# Designing a minibinder against RsfS

The target is ribosomal silencing factor RsfS from Myxococcota.

Target sequence: MSTASDEAREVAVLIAVAAIEKKASGLEVIDVAGRVDYADFLVLMSGRSDRHVAALSAAIEEALRKRNKRALAVEGLPHANWVLMDFGDVVVHVFQDDARAAYDIDGLWMDARRVPVPLSEPRA

Starting binder sequence: DSEEEIKEIIRRRIKKRVEEKGLKDYNERVLYIRISMEAIVVYQKGHSSDEERERDIERFVDILEELVEQRNERR

The two are predicted to dock like this:
């Protein structure tokens, strides 16, 4: 099983912090090194509306831009039902709540390690 | 067949359906990531019939087609 890079972990945490500040729900940082062949970490989150998903996506881009890190691709805007942000070894999925339920993604990678995220609020 | 072999079979079917819809202008890496996620979802649902599995694949391909159409309208 491959080992995730320390740089990718730092990027994933920066993304998580930005998402928390913009009140993402269902935030998870998942170590997928050795489970998929395209990334070390996935960052999953939900927004309550297309506007919220778009705002989350924009906040993540801005937070990483300040660290001189740009996404290789951002797909799914402006409809913002399911936005994918490709940062190389870290891939971000921002779903509207109904899209997340429809894809049944909460059961994915149940056996994968979750990275603790700072000050995450419980889903309510 | 192993779990990984089954997921690869599903991925290949999704990719074939995507190609049949002519979604060649979609970013290849993003497409691979989205298809790989759906293959896991389809595998884990454990559909009782091939027909149910194919319907879920078709719904996913329709979602991808909409995403490509939105992108093209913004050019």
């Amino acid at each position: 099983m491959s080992t995730a890079s320390d740089e990718a972990r730092e990027v994933a945490v920066l993304i998580a912090v930005a998402a928390i500040e913009k009140k993402a729900s269902g935030l998870e940082v998942i170590d997928v090194a050795g489970r998929v062949d395209y990334a070390d970490f996935l960052v999953l989150m939900s927004g309550r509306s297309d506007r919220h998903v778009a705002a989350l996506s924009a906040a993540i881009e801005e937070a990483l831009r300040k660290r001189n890190k740009r996404a290789l691709a951002v797909e799914g805007l402006p409809h913002a039902n399911w936005v994918l942000m490709d940062f190389g070894d870290v891939v971000v999925h921002v779903f509207q709540d109904d899209a997340r339920a429809a894809y049944d993604i909460d059961g994915l990678w149940m056996d994968a390690r979750r990275v603790p995220v700072p000050l995450s609020e419980p889903r309510a | 067949d192993s779990e990984e072999e089954i997921k690869e079979i599903i991925r290949r079917r999704i990719k074939k359906r995507v190609e049949e819809k002519g979604l060649k202008d979609y970013n290849e890496r993003v497409l691979y990531i989205r298809i790989s996620m759906e293959a896991i979802v389809v595998y884990q649902k454990g559909h009782s019939s091939d027909e149910e599995r194919e319907r879920d694949i078709e719904r996913f391909v329709d979602i991808l087609e909409e995403l490509v159409e939105q992108r093209n309208e913004r050019r």

All structures and binding effects here are model predictions, and experiments might show something different.

## 1. M37E and E38D

Both mutations lie in binder helix 2. M37 nestles among target W82, H93, F95, I105 and L108, while E38 grazes target Y103. The mutant ranks far worse than the start and has no reliably predicted pose. Burying a charge in this largely hydrophobic patch is a likely cause, though the two mutations are not separated.

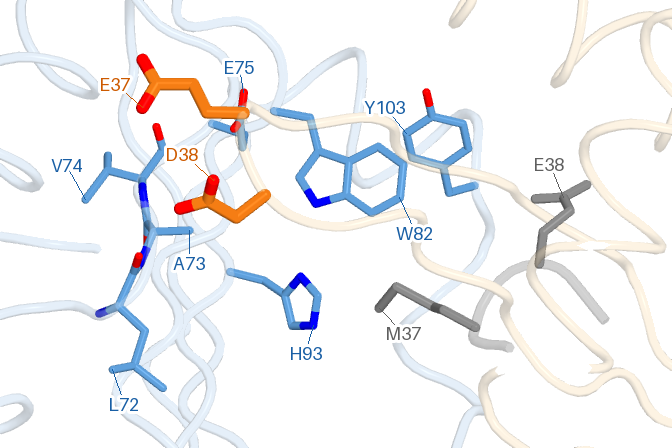
M37E and E38D laid onto the starting pose near target W82, H93 and Y103, with old side chains gray, new ones orange and target residues blue. Here and below, any dashes link polar atoms that lie close in one sampled model; some don't hold up in repeat predictions, and the text doesn't count them.

## 2. R29V and R71Q

Binder R29, in helix 2, forms a salt bridge with target D86 and hydrogen bonds to the target backbone at Y38 and G88. R71, in helix 3, pairs with target E75. This mutant is predicted to bind far more weakly, and its placement is uncertain. Losing these polar links may explain the drop.

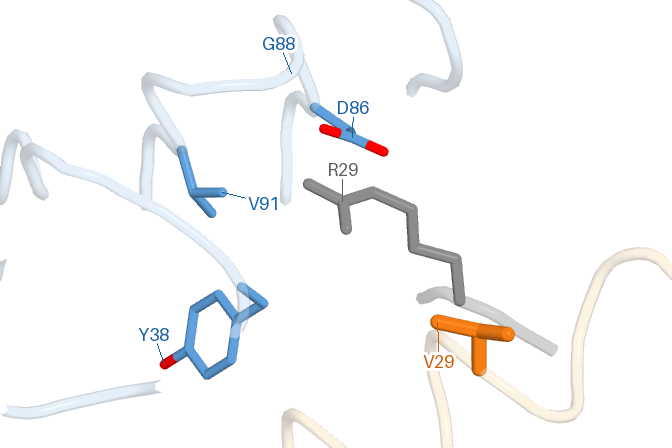
R29V laid onto the starting pose beside target Y38, D86 and G88.

## 3. I33W and R34V

In helix 2, I33 rests against target Y38, L84 and V91. Its neighbor R34 lies along target W82 and L84 and hydrogen bonds to the E75 backbone. The pair is computed to be strongly unfavorable, so the start remains the best design so far. No dependable pose emerges, but tryptophan may be too bulky, and valine's side chain cannot hydrogen bond.

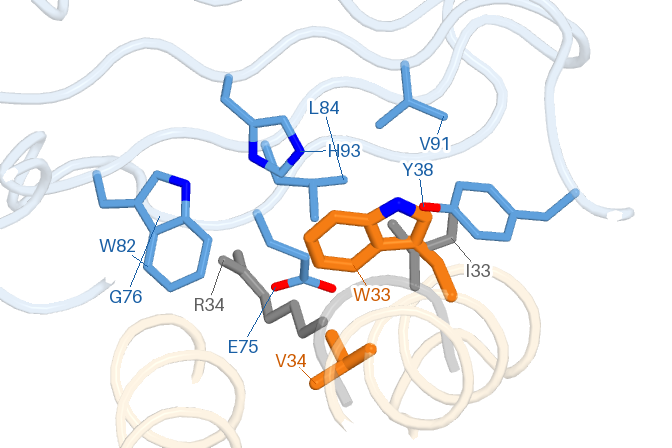
I33W and R34V near target Y38, E75, W82 and L84.

## 4. I40K

Binder I40, in helix 2, touches target L108 and W109. With lysine there, the design is expected to be a much stronger binder and becomes the best design so far. K40 keeps both partners, and binder R34 gains a hydrogen bond to the target W82 backbone. Binder F60 shifts from target W82 to Y103, while binder M37 loses target L108. Lysine may preserve hydrophobic contact while exposing its charge to water, although the contacts hardly explain so large a gain.

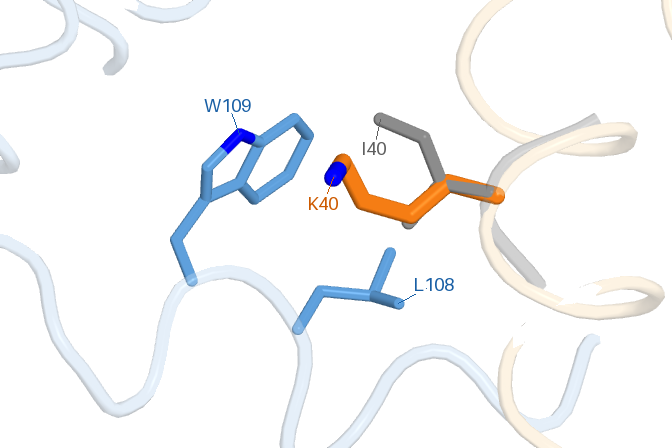
I40K beside target L108 and W109.

## 5. F60M and Q70N

In binder helix 3, F60 now contacts target Y103, and Q70 contacts target H79. The mutant ranks about the same and is not kept. M60 only brushes Y103, N70 stays against H79, and binder R75 picks up target P78. Neither original side chain appears essential.

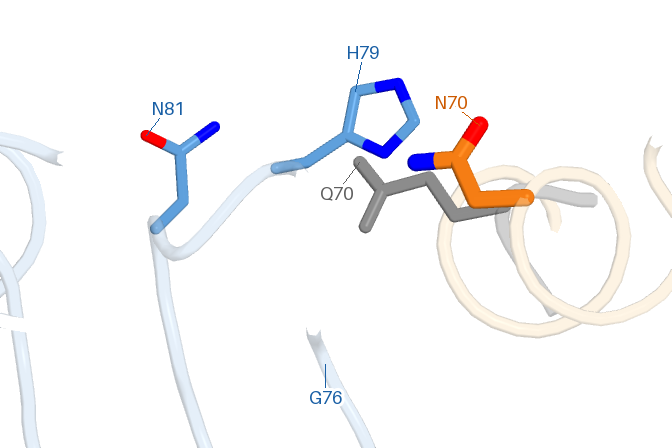
Q70N near target G76, H79 and N81.

## 6. I33W and Q70Y

These mutations enlarge binder I33, which sits against target Y38, L84 and V91, and binder Q70, next to target H79. The result is predicted to bind far more weakly, with no trustworthy pose. I33W also appears in mutant 3, which casts suspicion on tryptophan without isolating it.

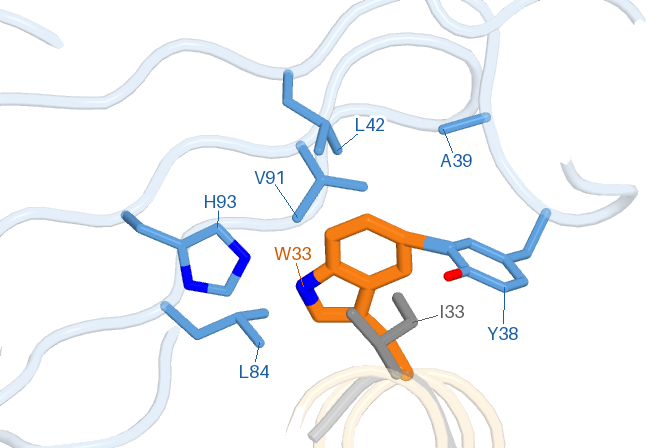
I33W among target Y38, L84, V91 and H93.

## 7. R34F

Binder R34 now hydrogen bonds to the target backbone at E75 and W82 while lying against W82 and L84. Phenylalanine is computed to be unfavorable. Its ring keeps the nonpolar contacts but cannot donate hydrogen bonds, the probable cost. Binder M37 also loses contact with target W109.

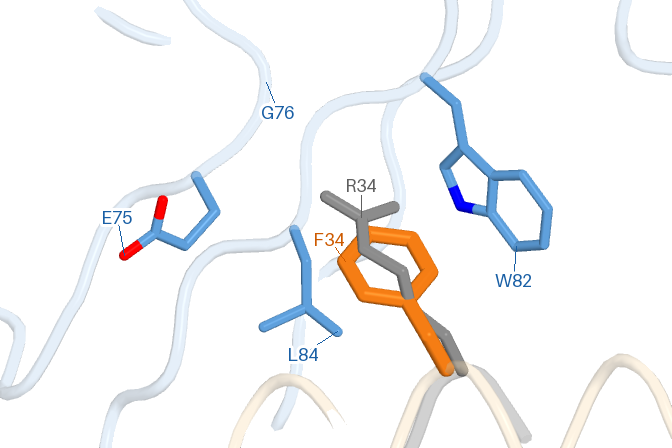
R34F beside target E75, W82 and L84.

## 8. R29V

Here valine alone replaces binder R29, the partner of target D86 and of the Y38 and G88 backbone. The mutant ranks worse. V29 scarcely reaches D86, and new contacts, including a hydrogen bond from binder E38 to target Y103, do not compensate. Arginine's reach and polar tip seem to matter in their own right.

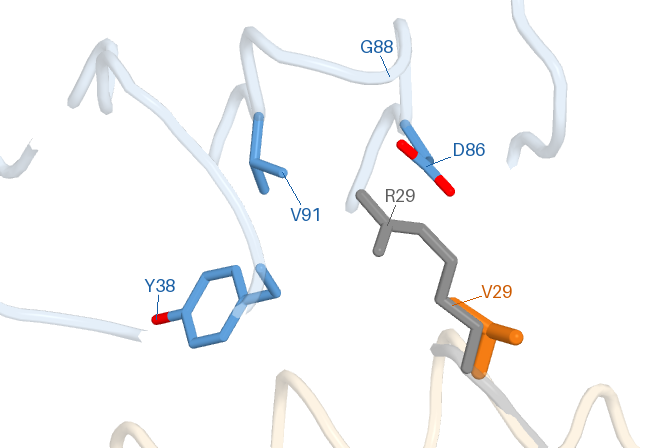
R29V near target Y38, D86 and G88.

## 9. I33Y

Tyrosine replaces binder I33 against target Y38, L84 and V91. This design is expected to be a weaker binder. Y33 retains those neighbors and hydrogen bonds to target D86, but binder R29 loses its hydrogen bonds to the target backbone. The larger ring probably displaces the arginine, so a new bond comes at a neighbor's expense.

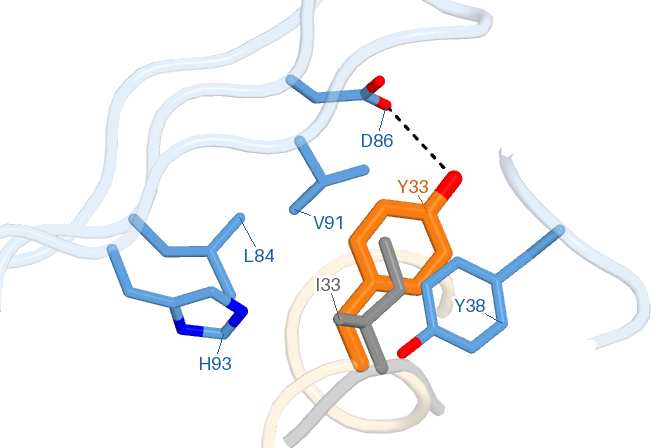
I33Y among target Y38, L84, D86 and V91.

## 10. V30R and R34S

Binder V30, in helix 2, touches target E75 and L84, while binder R34 bonds to the target backbone and covers W82 and L84. Together the mutations are computed to be unfavorable. R30 keeps valine's partners, but S34 retains only its contact with W82. An arginine one turn away apparently cannot replace the lost hydrogen bonds.

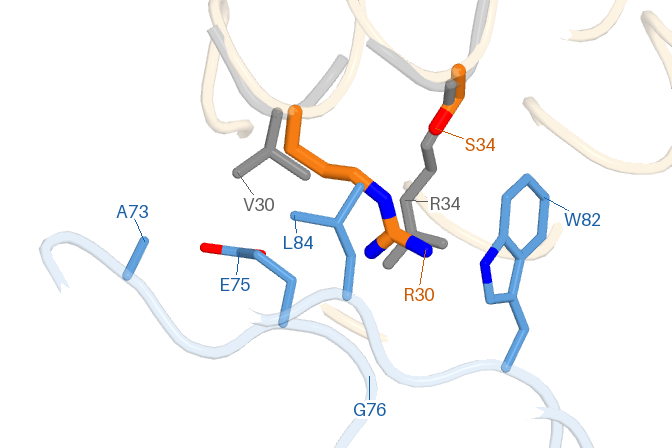
V30R and R34S near target E75, W82 and L84.

## 11. K40R

Binder K40 lies against target L108 and W109. Arginine leaves predicted binding essentially unchanged, and lysine is retained. R40 gives up L108, keeps W109 and forms a salt bridge with target D111. These changes may offset one another, and either long, positive side chain seems suitable.

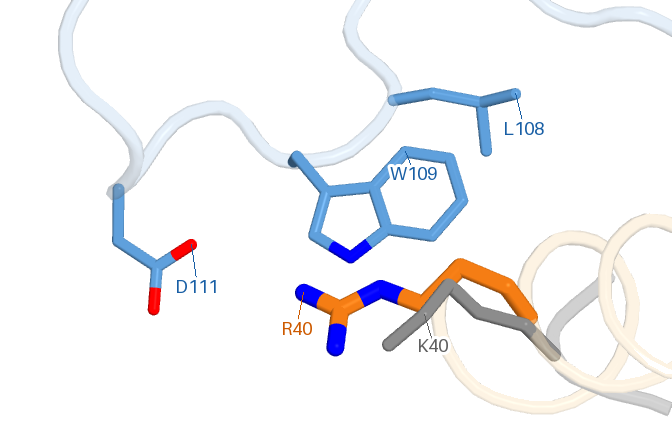
K40R beside target L108, W109 and D111.

## 12. R34Y

Tyrosine takes the place of binder R34, which bonds to the target backbone at E75 and W82. The mutant is predicted to bind more weakly. Y34 rests on target W82 and L84 without those bonds, suggesting that a hydroxyl on a rigid ring cannot mimic arginine's flexible reach.

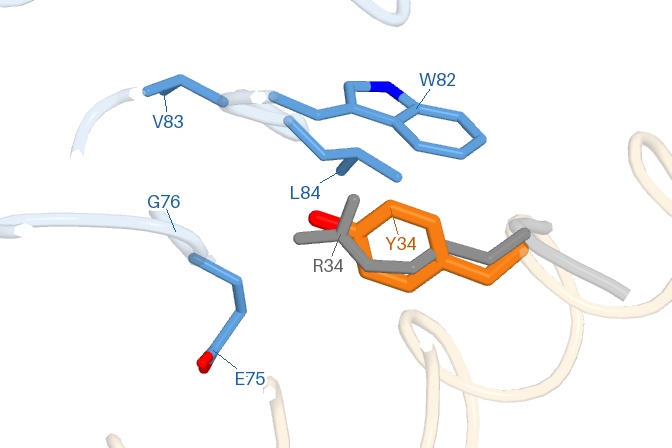
R34Y near target E75, W82 and L84.

## 13. V41Y

Binder V41, in helix 2, fits against target D104, I105 and L108. The tyrosine mutant ranks worse. Y41 touches target Y103 and D104 but leaves I105 and L108, and binder R34 loses its bond to the target W82 backbone. The ring is probably too large for valine's niche.

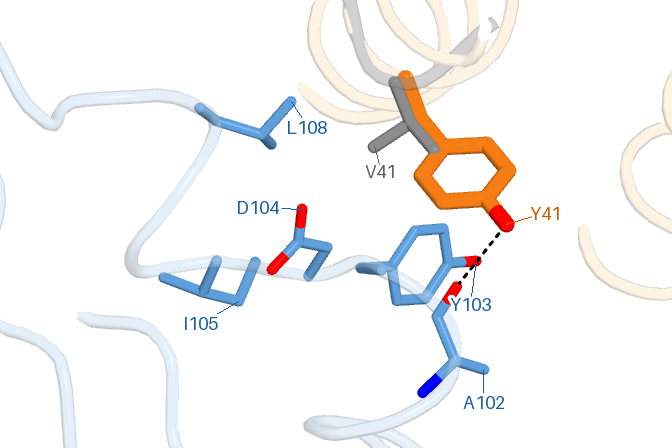
V41Y among target Y103, D104, I105 and L108.

## 14. E38L

Binder E38 makes only glancing contact with target W82. With leucine, the design is predicted to bind more tightly, and E38L joins I40K in the best design so far. L38 settles against W82, although binder F60 loses target Y103. A nonpolar side chain likely suits the indole ring better than a carboxylate does.

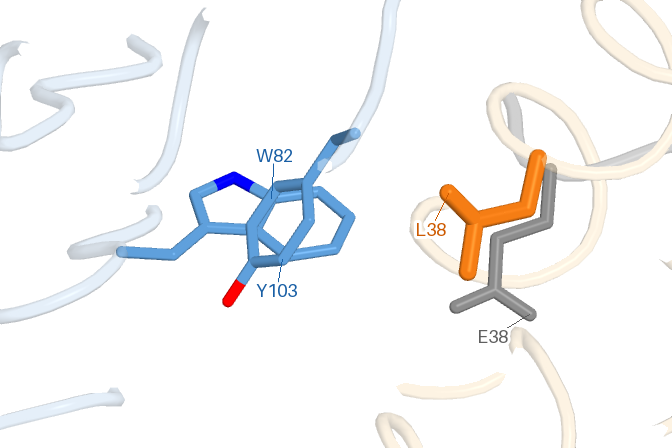
E38L beside target W82 and Y103.

## 15. Q70R

Binder Q70 leans on target H79. The arginine mutant ranks about level with the best design so far and is not carried forward. R70 keeps the contact and adds a hydrogen bond to H79, perhaps worth little because water competes for it.

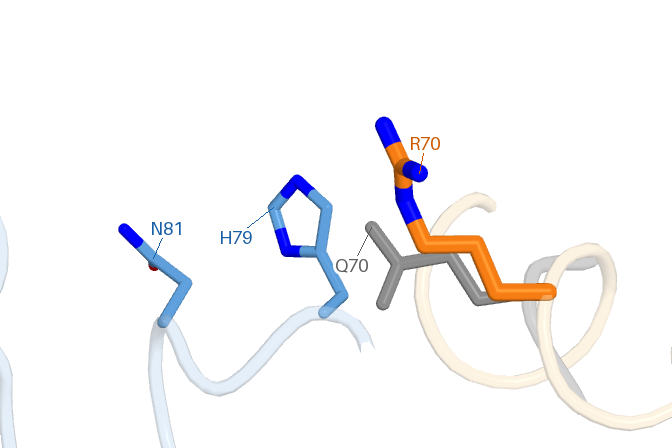
Q70R near target H79 and N81.

## 16. R34I

In the current design, binder R34 touches target W82 and L84 and bonds to the W82 backbone. Isoleucine is computed to be highly unfavorable. It keeps both neighbors but loses the hydrogen bond, and binder Q44 loses its bond to the target G107 backbone. These losses plausibly contribute, but may not explain the full drop.

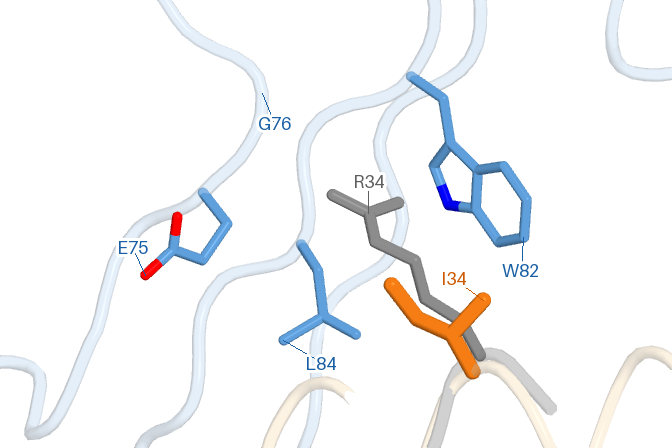
R34I beside target E75, W82 and L84.

## 17. R34T

Threonine replaces the same binder arginine, next to target W82 and L84. A weaker binder is expected. T34 touches only W82 and seems too short to bond to the target backbone. The contacts do not make clear why it costs less than isoleucine.

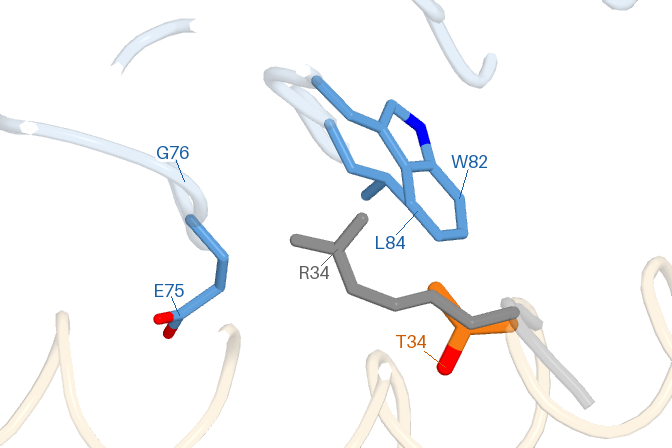
R34T near target E75, W82 and L84.

## 18. D25I and R71E

Binder D25 sits in a loop with no lasting target contact, while binder R71 forms a salt bridge with target E75. The mutant ranks better, and both mutations are kept. I25 still has no consistent partner, and E71 remains against E75, bringing like charges together. The contacts do not explain the gain, and neither mutation can be credited alone.

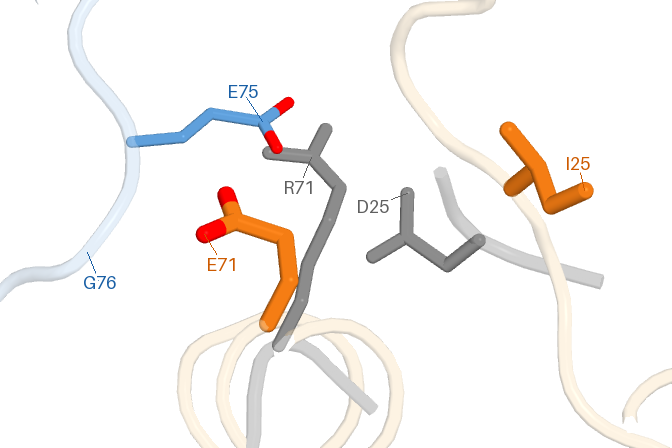
R71E and D25I, with target E75 and G76.

## What the target wants

The best design overall carries D25I, E38L, I40K and R71E. It is predicted to bind far more tightly than the start, with a confidently modelled interface.

Final binder sequence: DSEEEIKEIIRRRIKKRVEEKGLKIYNERVLYIRISMLAKVVYQKGHSSDEERERDIERFVDILEELVEQENERR

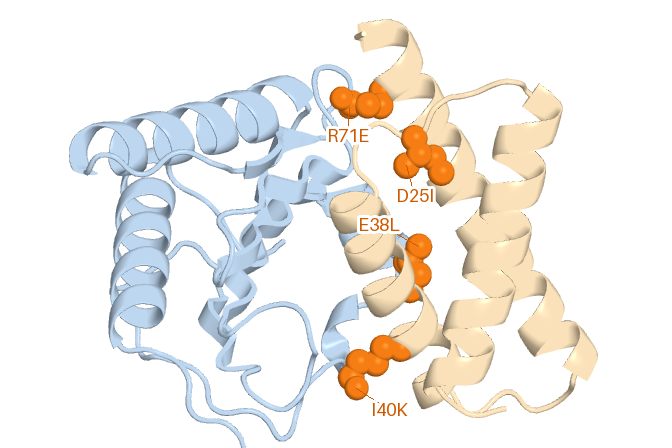
The final complex, with the target pale blue, the binder pale orange and side chains that differ from the start as orange spheres.

The predictions favor an interface carried by binder helix 2, with a hydrophobic center and arginines that reach the target backbone. Binder R29 engages target D86, Y38 and G88, while binder R34 engages target E75 and W82. Every replacement tried at either position ranks worse, even when nonpolar contacts survive.

In the center, the predictions favor moderately sized nonpolar side chains: isoleucine at binder position 33, leucine at 38 against target W82, valine at 41, and probably methionine at 37. Position 40 prefers lysine or arginine beside target W109. Helix 3 appears more tolerant at positions 60 and 70, and I25 and E71 are supported only as a pair.

The models argue against aromatic rings at binder positions 33, 34 and 41, and probably against a negative charge at 37. An added hydrogen bond or salt bridge does not by itself improve predicted binding, especially if it disturbs the arginines' hold on the target backbone.